The target is the cell division protein FtsZ from Enterobacteriaceae.

Target sequence, possibly a single domain: MFRWPGDIGRHEDEMTNYGTTTLPRTSVVPGMLVKYQGRTYRASANVGKGLYLFTLFERLRTTNDEIEVYLNQHGKPATH

Starting antibody Fv, with heavy (HC) and light (LC) chains each numbered sequentially: VH: QVQLQESGPGLVKPSQTLSLTCSFSGFSLSTSYLGIGWIRQPSGKGLEWLAYINYKGATLYNPSLKSRLTISKDTSKNQVSLKITSVTAADTAVYFCARGLYPPLDYWGQGTLVTVSS VL: DIQMTQSTSSLSASVGDRVTITCRASQRIDDILAWYQQKPGKAVKLLIYYAENLRSGVPSRFSGSGSGTDYTLTISSLQQEDFATYFCQQSYSAHYTFGQGTKLEIK

Modelled complex:
């Protein structure tokens, strides 16, 4: 599992430990952490051709209507 | 407002190590998912990507130059540094830093010229 | 490595002209392509991301298109300030590469 710096403060590396929720693809914004095909990506751009997802070495696009996103410690979509 | 500025030595002798610093403002690597890339351009030629470092310190290097490159960050100073070892005349170029979500690189510095000459 | 080829190194055009600049990738890059504008002594500007999406603040006369291996940047009515060098860049692979650039000159 790729680890991220957390929110400002003491819990910077806990972004993927708070579960997930499903959003309409149209609600996904750049910076959200996305679970896709069993792996963790960061959302880049959400445009007419689809939602672009990336890791350090991988880039792909999805047109799925629903997107599984990780939650932060406050129960909101994780972005850091 | 987002700004980036490169600083470097101007002139470096062959075989020495070239050290560059990117100083930036208007954002912080500690509170964003962004990173800093280095790009160079020899006079009258195209752009060549060199290295990238993200907010967590993960690095990517141009594989043809990887053995000579080191990128690092100092998040508290809002700085990213690039070192290039064993320079030759082929390393003479304008050097840019830029920020982005890997690419695309949405803000660039104005560049700094480095000349390798004895 | 993915090579990006801009087959035209220099273009001459007049204000008001429609201009197209082409970029070809050596393999499919899934539209993960950006266009940049460079003027001497100025910071490089991002114009287009993911092949066709205009960056906020870029004039609407700029547009991008293409898919697979073939991509274009179009300026629908050339303005005085558009004389510059234009680069494409792929980031489909972790070894990012640029096209050689196309210099747009006043006729």
């Amino acid at each position: 599992m790729f680890r991220w710096p957390g929110d400002i403060g003491r819990h910077e590396d806990e972004m993927t430990n708070y579960g997930t929720t499903t959003l309409p693809r149209t609600s996904v914004v750049p910076g959200m952490l996305v679970k896709y095909q069993g792996r963790t990506y960061r959302a880049s751009a959400n445009v007419g051709k689809g939602l672009y997802l990336f890791t350090l070495f991988e880039r792909l696009r999805t047109t799925n209507d629903e997107i599984e996103v990780y939650l932060n410690q406050h129960g909101k979509p994780a972005t850091h | 407002q987002v700004q980036l500025q490169e600083s470097g030595p101007g002139l470096v002798k062959p075989s020495q190590t070239l050290s560059l610093t990117c100083s930036f403002s208007g954002f912080s690597l500690s509170t964003s998912y962004l990173g800093i890339g280095w790009i160079r351009q020899p006079s009258g030629k195209g752009l060549e990507w060199l290295a990238y470092i993200n907010y967590k310190g993960a690095t990517l290097y141009n594989p043809s130059l990887k053995s000579r490159l080191t990128i690092s960050k100092d998040t508290s100073k809002n700085q990213v540094s690039l070192k290039i070892t064993s320079v030759t005349a082929a390393d003479t170029a304008v050097y840019f830093c830029a920020r982005g979500l890997y690419p695309p690189l949405d803000y660039w510095g104005q560049g700094t010229l480095v000349t390798v000459s004895s | 490595d993915i090579q990006m080829t801009q087959s035209t190194s220099s273009l001459s055009a007049s204000v008001g002209d429609r201009v197209t600049i082409t970029c070809r990738a050596s393999q499919r890059i899934d539209d993960i392509l950006a266009w940049y504008q460079q003027k001497p002594g100025k910071a490089v500007k991002l114009l287009i991301y993911y092949a066709e999406n205009l960056r906020s603040g870029v004039p609407s006369r700029f547009s991008g298109s293409g898919s697979g291996t073939d991509y274009t940047l179009t300026i629908s009515s050339l303005q005085q300030e558009d004389f510059a060098t234009y680069f494409c860049q792929q980031s489909y692979s972790a070894h990012y590469t640029f096209g050689q650039g196309t210099k747009l000159e006043i006729k």

All structures and binding changes here are computed predictions, not laboratory measurements.

What does LC Ile32→Glu do, given that this CDR-L1 isoleucine lies against target Tyr52 and Arg59?

Result: The mutation is predicted to be strongly deleterious, and the starting design remains the running best. No reliable pose emerges. Glutamate could in principle pair with arginine, but this site probably needs a nonpolar surface against the ring and the arginine's stem.

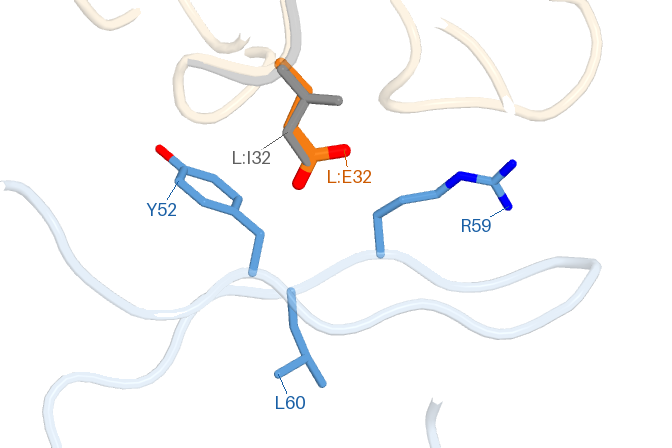
LC Ile32→Glu laid onto the earlier pose, with the old side chain gray, the new one orange, and target Tyr52, Arg59 and Leu60 blue. These views use one predicted model apiece and draw its polar contacts as dashes; the text counts only contacts that most of the models share.

What about LC Tyr49→Lys, at a framework position resting on target Ala45?

Result: This variant is predicted to bind more weakly and is dropped. Its placement is uncertain, but a flexible, charged lysine is plausibly a poorer cover for alanine's methyl group than a ring.

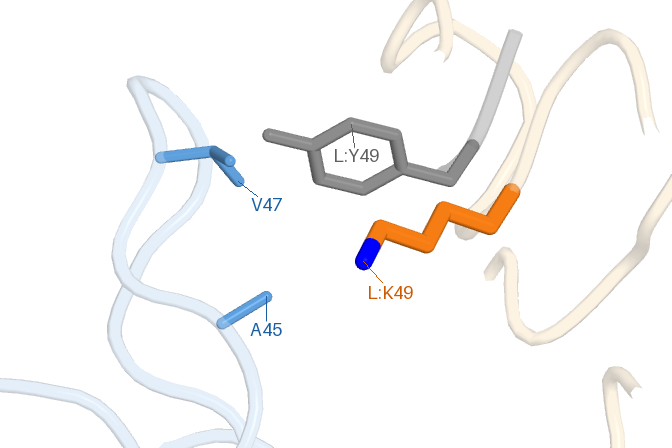
LC Tyr49→Lys near target Ala45 and Val47.

How does LC Glu52→Tyr fare, where the CDR-L2 glutamate leans on target Lys49?

Result: It is predicted to be neutral, so glutamate stays. Tyrosine keeps the packing and hydrogen-bonds to Lys49, while LC Asp30 loses its backbone hydrogen bond to target Arg61. Gain and loss may cancel.

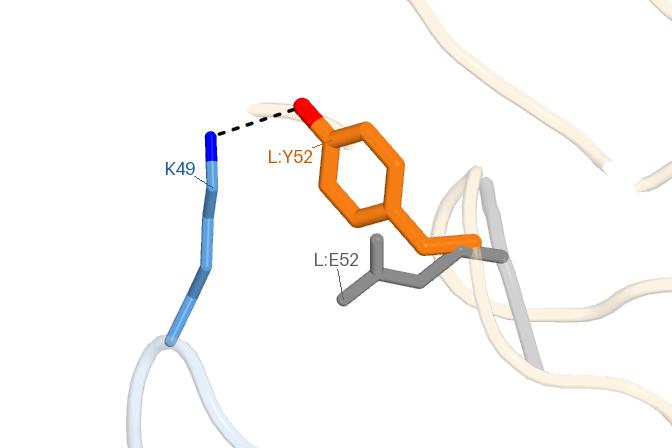
LC Glu52→Tyr beside target Lys49.

What follows from HC Pro103→Leu + LC Arg55→Gln + LC Ala94→Ser? The CDR-H3 proline and CDR-L2 arginine have no stable target contact, and the CDR-L3 alanine touches target Phe57.

Result: The combination is expected to help and becomes the running best. Leu103 reaches target Phe54 and Arg59, Ser94 still touches Phe57, and Gln55 has no partner. Leucine's new hydrophobic packing is the likeliest explanation, though it is not tested alone.

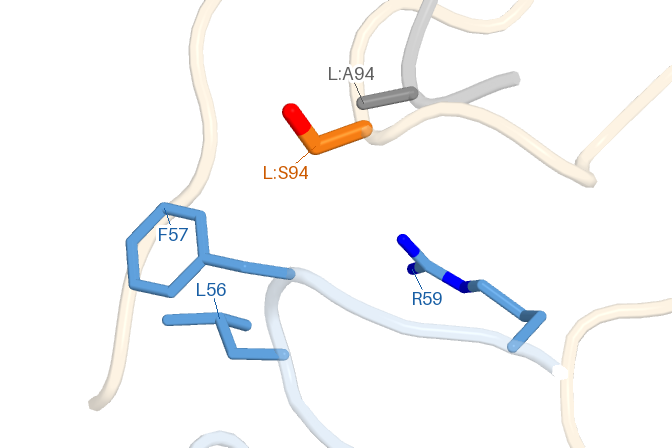
LC Ala94→Ser with target Leu56, Phe57 and Arg59.

What happens with LC Ser91→Ile, at a CDR-L3 residue whose backbone hydrogen-bonds to target Arg59?

Result: The variant is predicted to bind more tightly, and Ile91 is carried forward. The backbone bond persists, and Arg59 trades a hydrogen bond with LC Tyr96 for one with the backbone of LC Ser93. The new side chain makes no target contact, so it may act by shaping the loop around the arginine.

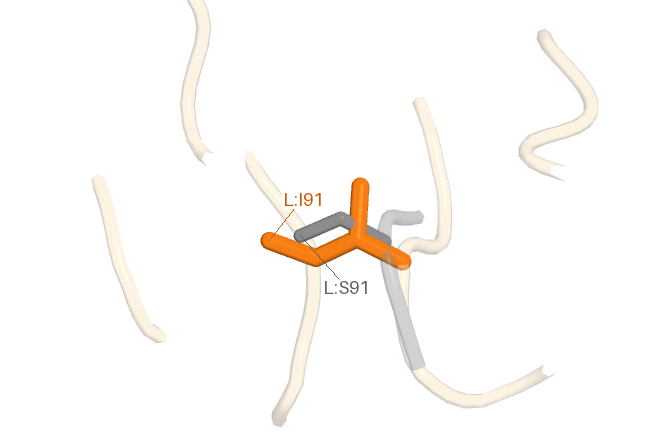
LC Ser91→Ile, with no target residue near enough to draw.

What is the effect of HC Tyr33→Gly + HC Asn54→Asp + HC Pro104→Ile? Tyr33 in CDR-H1 covers target Gly31, Asn54 in CDR-H2 grazes target Leu56, and Pro104 in CDR-H3 has no lasting contact.

Result: Together they are expected to hurt badly, and none is kept. Gly33 loses touch with the target, Asp54 still grazes Leu56, and Ile104 finds no partner. HC Ser32 loses its hydrogen bond to the backbone of target Thr79, although HC Lys56 gains a salt bridge to target Glu12. Removing the ring may loosen CDR-H1, and replacing proline may alter CDR-H3.

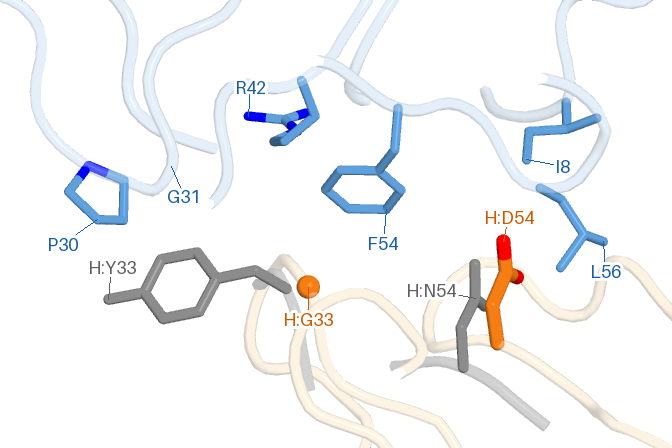
HC Tyr33→Gly and HC Asn54→Asp with target Pro30, Gly31, Arg42 and Leu56.

How does LC Ile32→Phe + LC Gln55→Arg + LC Ile91→Ser compare? Ile32 nestles against target Tyr52, Arg59 and Leu60, Gln55 has no steady partner, and the Ile91 backbone bonds to Arg59.

Result: Weaker binding is predicted, and the running best stands. Each mutated position keeps its contact pattern, but LC Ser93 gives up its bond to Arg59 as LC Tyr96 regains one. This reverses the rearrangement seen with Ile91 alone, so Ser91 probably contributes; the effect of Phe32 remains unclear.

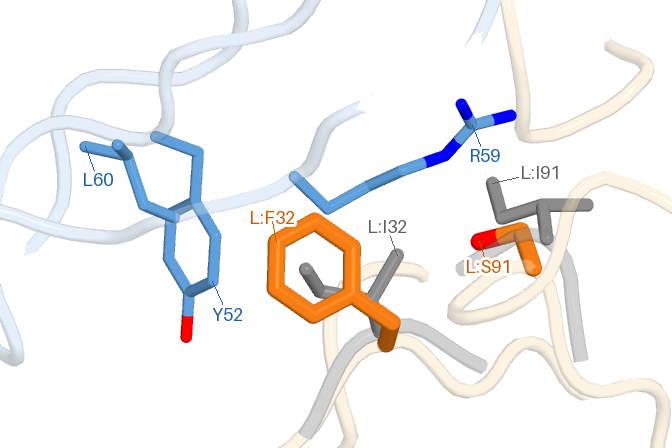
LC Ile32→Phe and LC Ile91→Ser with target Tyr52, Arg59 and Leu60.

What comes of HC Tyr33→Met + HC Lys56→Ser + LC Asp31→Arg? Tyr33 sits on target Gly31, Lys56 in CDR-H2 brushes target Glu14, and Asp31 in CDR-L1 forms salt bridges with target Lys49 and Arg61.

Result: The set is predicted to be highly deleterious and is discarded. The complex cannot be modelled with confidence. An arginine facing two positive residues suggests repulsion, though the heavy-chain mutations may share the blame.

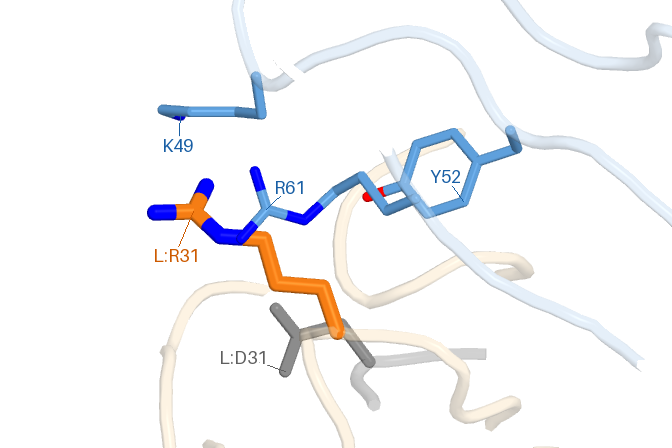
LC Asp31→Arg with target Lys49, Tyr52 and Arg61.

And HC Lys56→Asn alone, replacing the lysine that only brushes target Glu14?

Result: Predicted binding is about the same, and lysine stays. Asparagine hydrogen-bonds to the backbone of target Ile8 and touches Gly9. Elsewhere, HC Asn54 takes over from HC Leu60 against target Leu56, and LC Gly66 loses a backbone bond to target Lys49. The contacts seem to be redistributed without net gain.

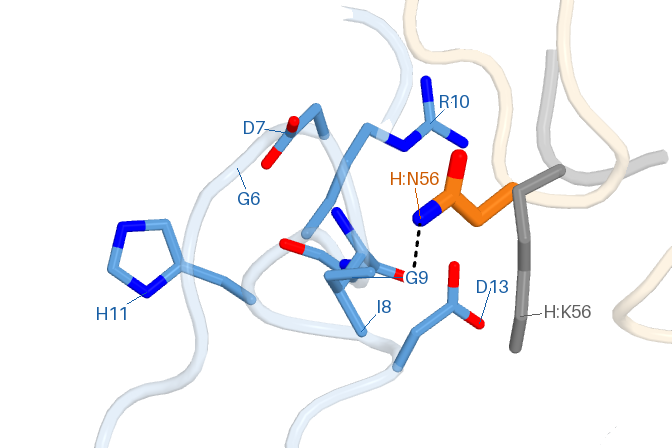
HC Lys56→Asn near target Asp7, Ile8, Gly9 and Arg10.

What does HC Lys56→Asp + LC Glu52→Asp + LC Asn53→Ala do? Lys56 skims target Glu14, while in CDR-L2 Glu52 packs and pairs with target Lys49 and Asn53 rests on target Val47.

Result: This variant is predicted to bind far more weakly and is set aside. Asp52 keeps the salt bridge but not the packing, Ala53 leaves Val47, and Asp56 hardly reaches target Ile8. The shorter CDR-L2 side chains probably cover too little surface, and Asp56 may sit poorly near the target's acidic residues.

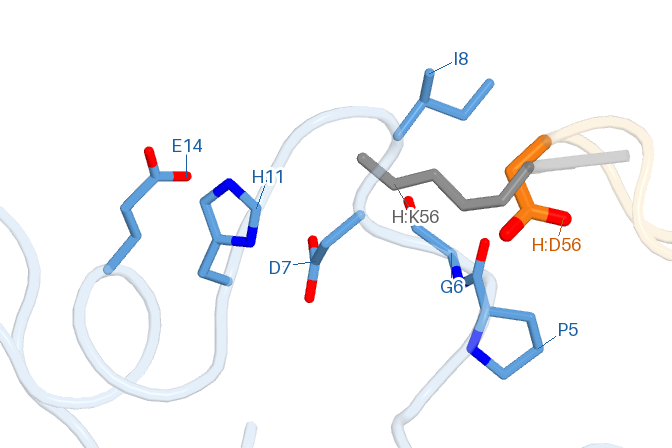
HC Lys56→Asp near target Asp7, Ile8, His11 and Glu14.

What about HC Asn54→Asp + LC Asp31→Tyr + LC Tyr96→Leu? Asn54 grazes target Leu56, Asp31 pairs with target Lys49 and Arg61, and Tyr96 in CDR-L3 hydrogen-bonds to the Leu56 backbone.

Result: The trio is predicted to be beneficial and becomes the running best. Tyr31 lies against target Lys49, Tyr52 and Arg61, while Asp54 and Leu96 make only glancing contacts. Salt bridges appear between LC Asp30 and Arg61, and between HC Lys56 and target Glu12. Lysine and arginine have long nonpolar stems, so a ring may suit them while a neighbouring acid meets the charge. No variant isolates that contribution.

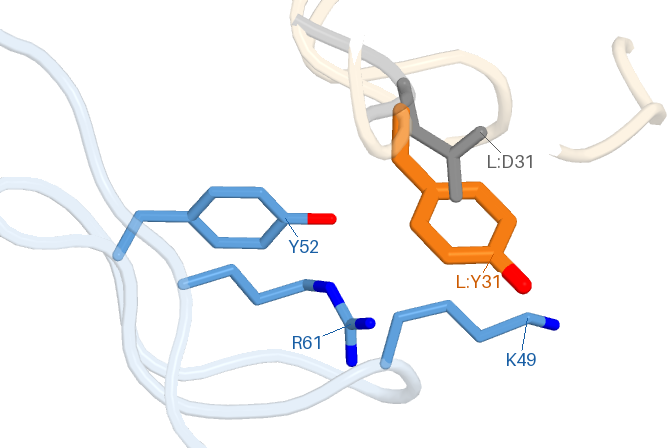
LC Asp31→Tyr with target Lys49, Tyr52 and Arg61.

How does LC Tyr31→Asp + LC Gln55→Glu + LC Ile91→Asp fare? Tyr31 covers target Lys49, Tyr52 and Arg61, Gln55 lacks a partner, and Ile91 holds target Arg59 through its backbone.

Result: These mutations are expected to hurt greatly and are not kept. Asp31 pairs with Lys49 and Asp91 with Arg59, and Glu55 stays unengaged. However, the pose shifts, taking HC Tyr102 off target Phe54 and HC Leu103 off Arg59. The salt bridges apparently cannot repay the lost packing.

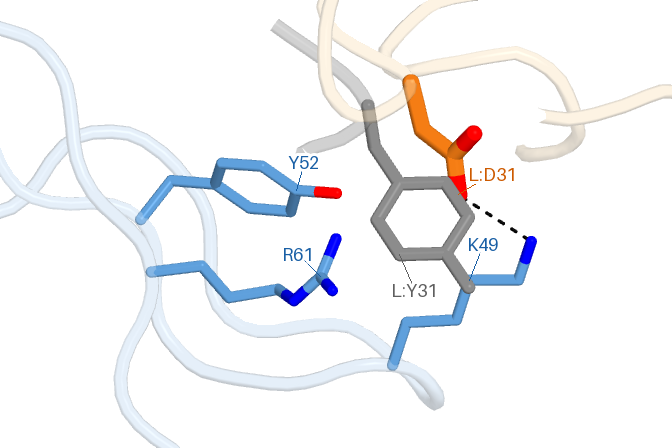
LC Tyr31→Asp with target Lys49, Tyr52 and Arg61.

What happens with HC Tyr33→Gly + LC Tyr31→Asp + LC Ser94→Pro? Tyr33 now hydrogen-bonds to target Arg42 and touches His80, Tyr31 spans target Lys49, Tyr52 and Arg61, and Ser94 bonds to the backbone of target Phe57.

Result: The combination is predicted to be deleterious, leaving the running best unchanged. Gly33 has no stable contact, Asp31 regains its salt bridges but leaves Tyr52, and Pro94 touches Phe57 without the hydrogen bond. LC Asp30 and LC Glu52 also lose their salt bridges. Removing two interface rings is a plausible cause.

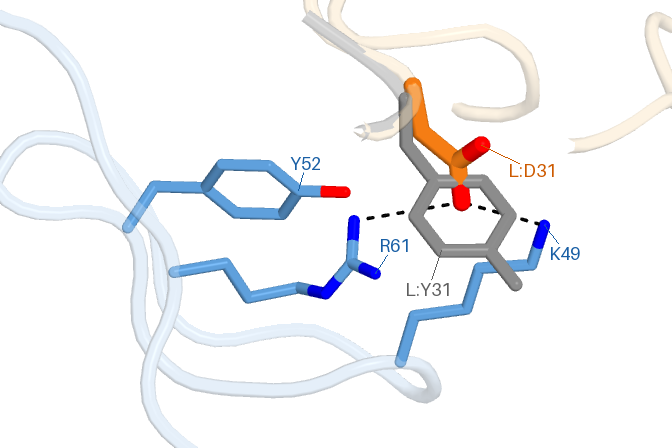
LC Tyr31→Asp beside target Lys49, Tyr52 and Arg61.

What follows from LC Tyr31→Asp + LC Ile91→Ser + LC Tyr92→Phe? Tyr31 meets target Lys49, Tyr52 and Arg61, and the Ile91 backbone bonds to target Arg59, which neighbouring Tyr92 only skims.

Result: Much weaker binding is predicted, and the variant is dropped. Asp31 pairs with Lys49 and Arg61, and the Ser91 and Phe92 backbones both bond to Arg59. Yet the binder shifts, and HC Leu103 loses target Phe54 and Arg59. Tyr31 and Ile91 may together support the orientation that seats CDR-H3.

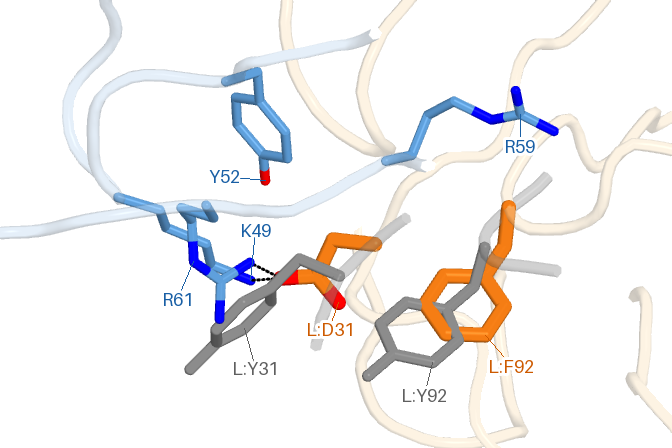
LC Tyr31→Asp and LC Tyr92→Phe with target Lys49, Tyr52, Arg59 and Arg61.

What is the effect of LC Tyr31→Gln + LC Ile32→Val + LC Tyr50→Leu? All three old residues press on target Tyr52, and Tyr50 in CDR-L2 also covers target Ala45 and hydrogen-bonds to Ser44.

Result: The set is predicted to be severely deleterious and is not adopted. There is no trustworthy pose to inspect. Shrinking three side chains around one target ring probably undoes their joint packing, and leucine has no hydroxyl to offer Ser44.

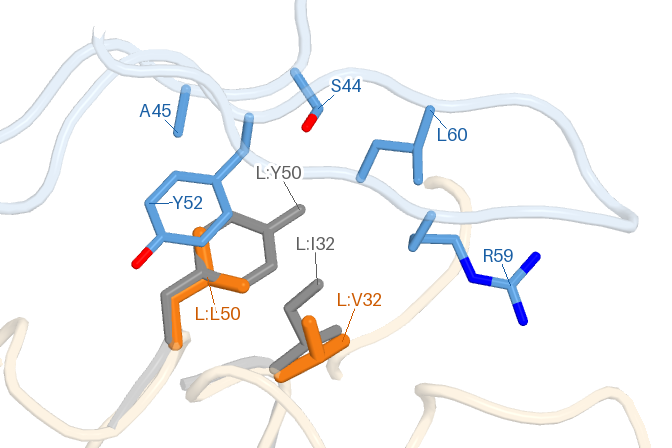
LC Tyr50→Leu and LC Ile32→Val laid onto the earlier pose, with target Ser44, Ala45, Tyr52, Arg59 and Leu60.

How about HC Ala58→Asn, where the CDR-H2 alanine lightly touches target Leu56?

Result: The mutation is predicted to be neutral, and alanine stays. Asparagine only brushes target Leu56 and Phe57, consistent with an edge position where neither side chain contributes much.

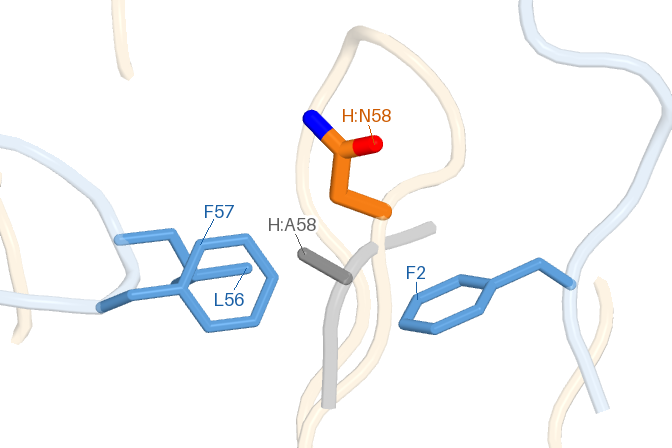
HC Ala58→Asn near target Phe2, Leu56 and Phe57.

What does LC Tyr50→Ala + LC Ile91→Val + LC Ser93→Pro do? Tyr50 engages target Ser44, Ala45 and Tyr52, while the Ile91 and Ser93 backbones hold target Arg59.

Result: It is expected to hurt a great deal, so the running best holds. The binder adopts a different pose, with Ala50 on target Pro30 and Val91 on target Phe54 and Leu56. Val91 keeps its bond to Arg59, but Pro93 merely grazes Leu56. Losing the tyrosine likely removes an anchor, and proline may distort CDR-L3.

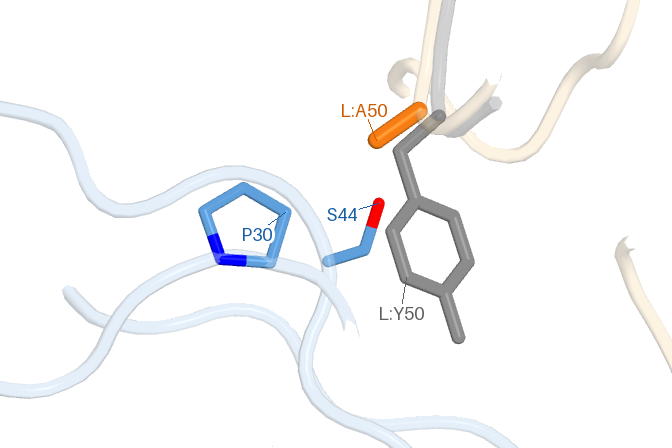
LC Tyr50→Ala with target Pro30 and Ser44, the old binder laid onto the new pose.

What comes of LC Tyr31→Asp + LC Asn53→Ala + LC Ile91→Ser? Tyr31 lies across target Lys49, Tyr52 and Arg61, Asn53 touches target Val47, and the Ile91 backbone bonds to target Arg59.

Result: The variant is predicted to bind much more weakly and is discarded. Asp31 forms its salt bridges and Ser91 keeps the backbone bond, but Ala53 scarcely reaches Val47. The pose shifts, pulling HC Tyr102 from target Ser44 and HC Leu103 from target Phe54 and Arg59. CDR-H3 loses packing whenever Tyr31 and Ile91 are replaced together, which suggests they help position it.

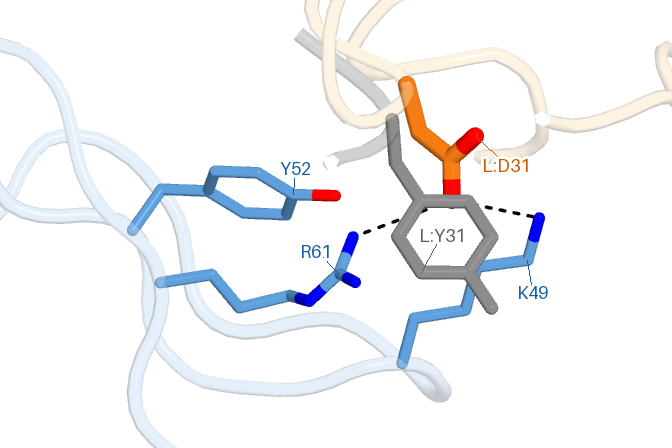
LC Tyr31→Asp near target Lys49, Tyr52 and Arg61.

Which design is best overall? It carries HC Asn54→Asp + HC Pro103→Leu + LC Asp31→Tyr + LC Arg55→Gln + LC Ser91→Ile + LC Ala94→Ser + LC Tyr96→Leu. Its interface is modelled confidently, and it is predicted to bind far more tightly than the start.

Final sequence: VH: QVQLQESGPGLVKPSQTLSLTCSFSGFSLSTSYLGIGWIRQPSGKGLEWLAYIDYKGATLYNPSLKSRLTISKDTSKNQVSLKITSVTAADTAVYFCARGLYLPLDYWGQGTLVTVSS VL: DIQMTQSTSSLSASVGDRVTITCRASQRIDYILAWYQQKPGKAVKLLIYYAENLQSGVPSRFSGSGSGTDYTLTISSLQQEDFATYFCQQIYSSHLTFGQGTKLEIK

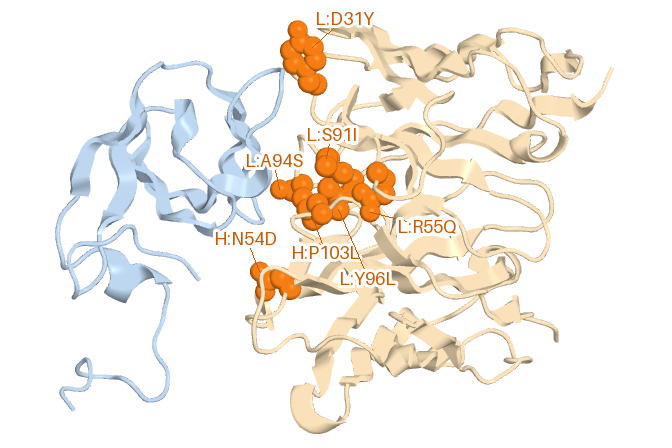
The whole final complex, with the target pale blue, the binder pale orange and side chains that differ from the start as orange spheres.

What does this target want from a binder? The predictions favor aromatic and aliphatic cover over its strands. LC Tyr31, Ile32 and Tyr50 surround target Tyr52, HC Tyr102 and Leu103 cover target Phe54, and HC Tyr33 meets target Arg42. The CDR-L3 backbone holds target Arg59, and isoleucine at LC 91 is the only predicted gain traced to a single mutation. Charge pairs complement this packing: LC Asp30 with target Arg61, LC Glu52 with target Lys49, and HC Lys56 with target Glu12.

The predictions disfavor glutamate at LC 32 and lysine at LC 49. On the less direct evidence of combined mutations, they also disfavor arginine at LC 31, removing the rings at HC 33, LC 31 or LC 50, shortening LC 52 and 53, and gaining salt bridges at the expense of packing.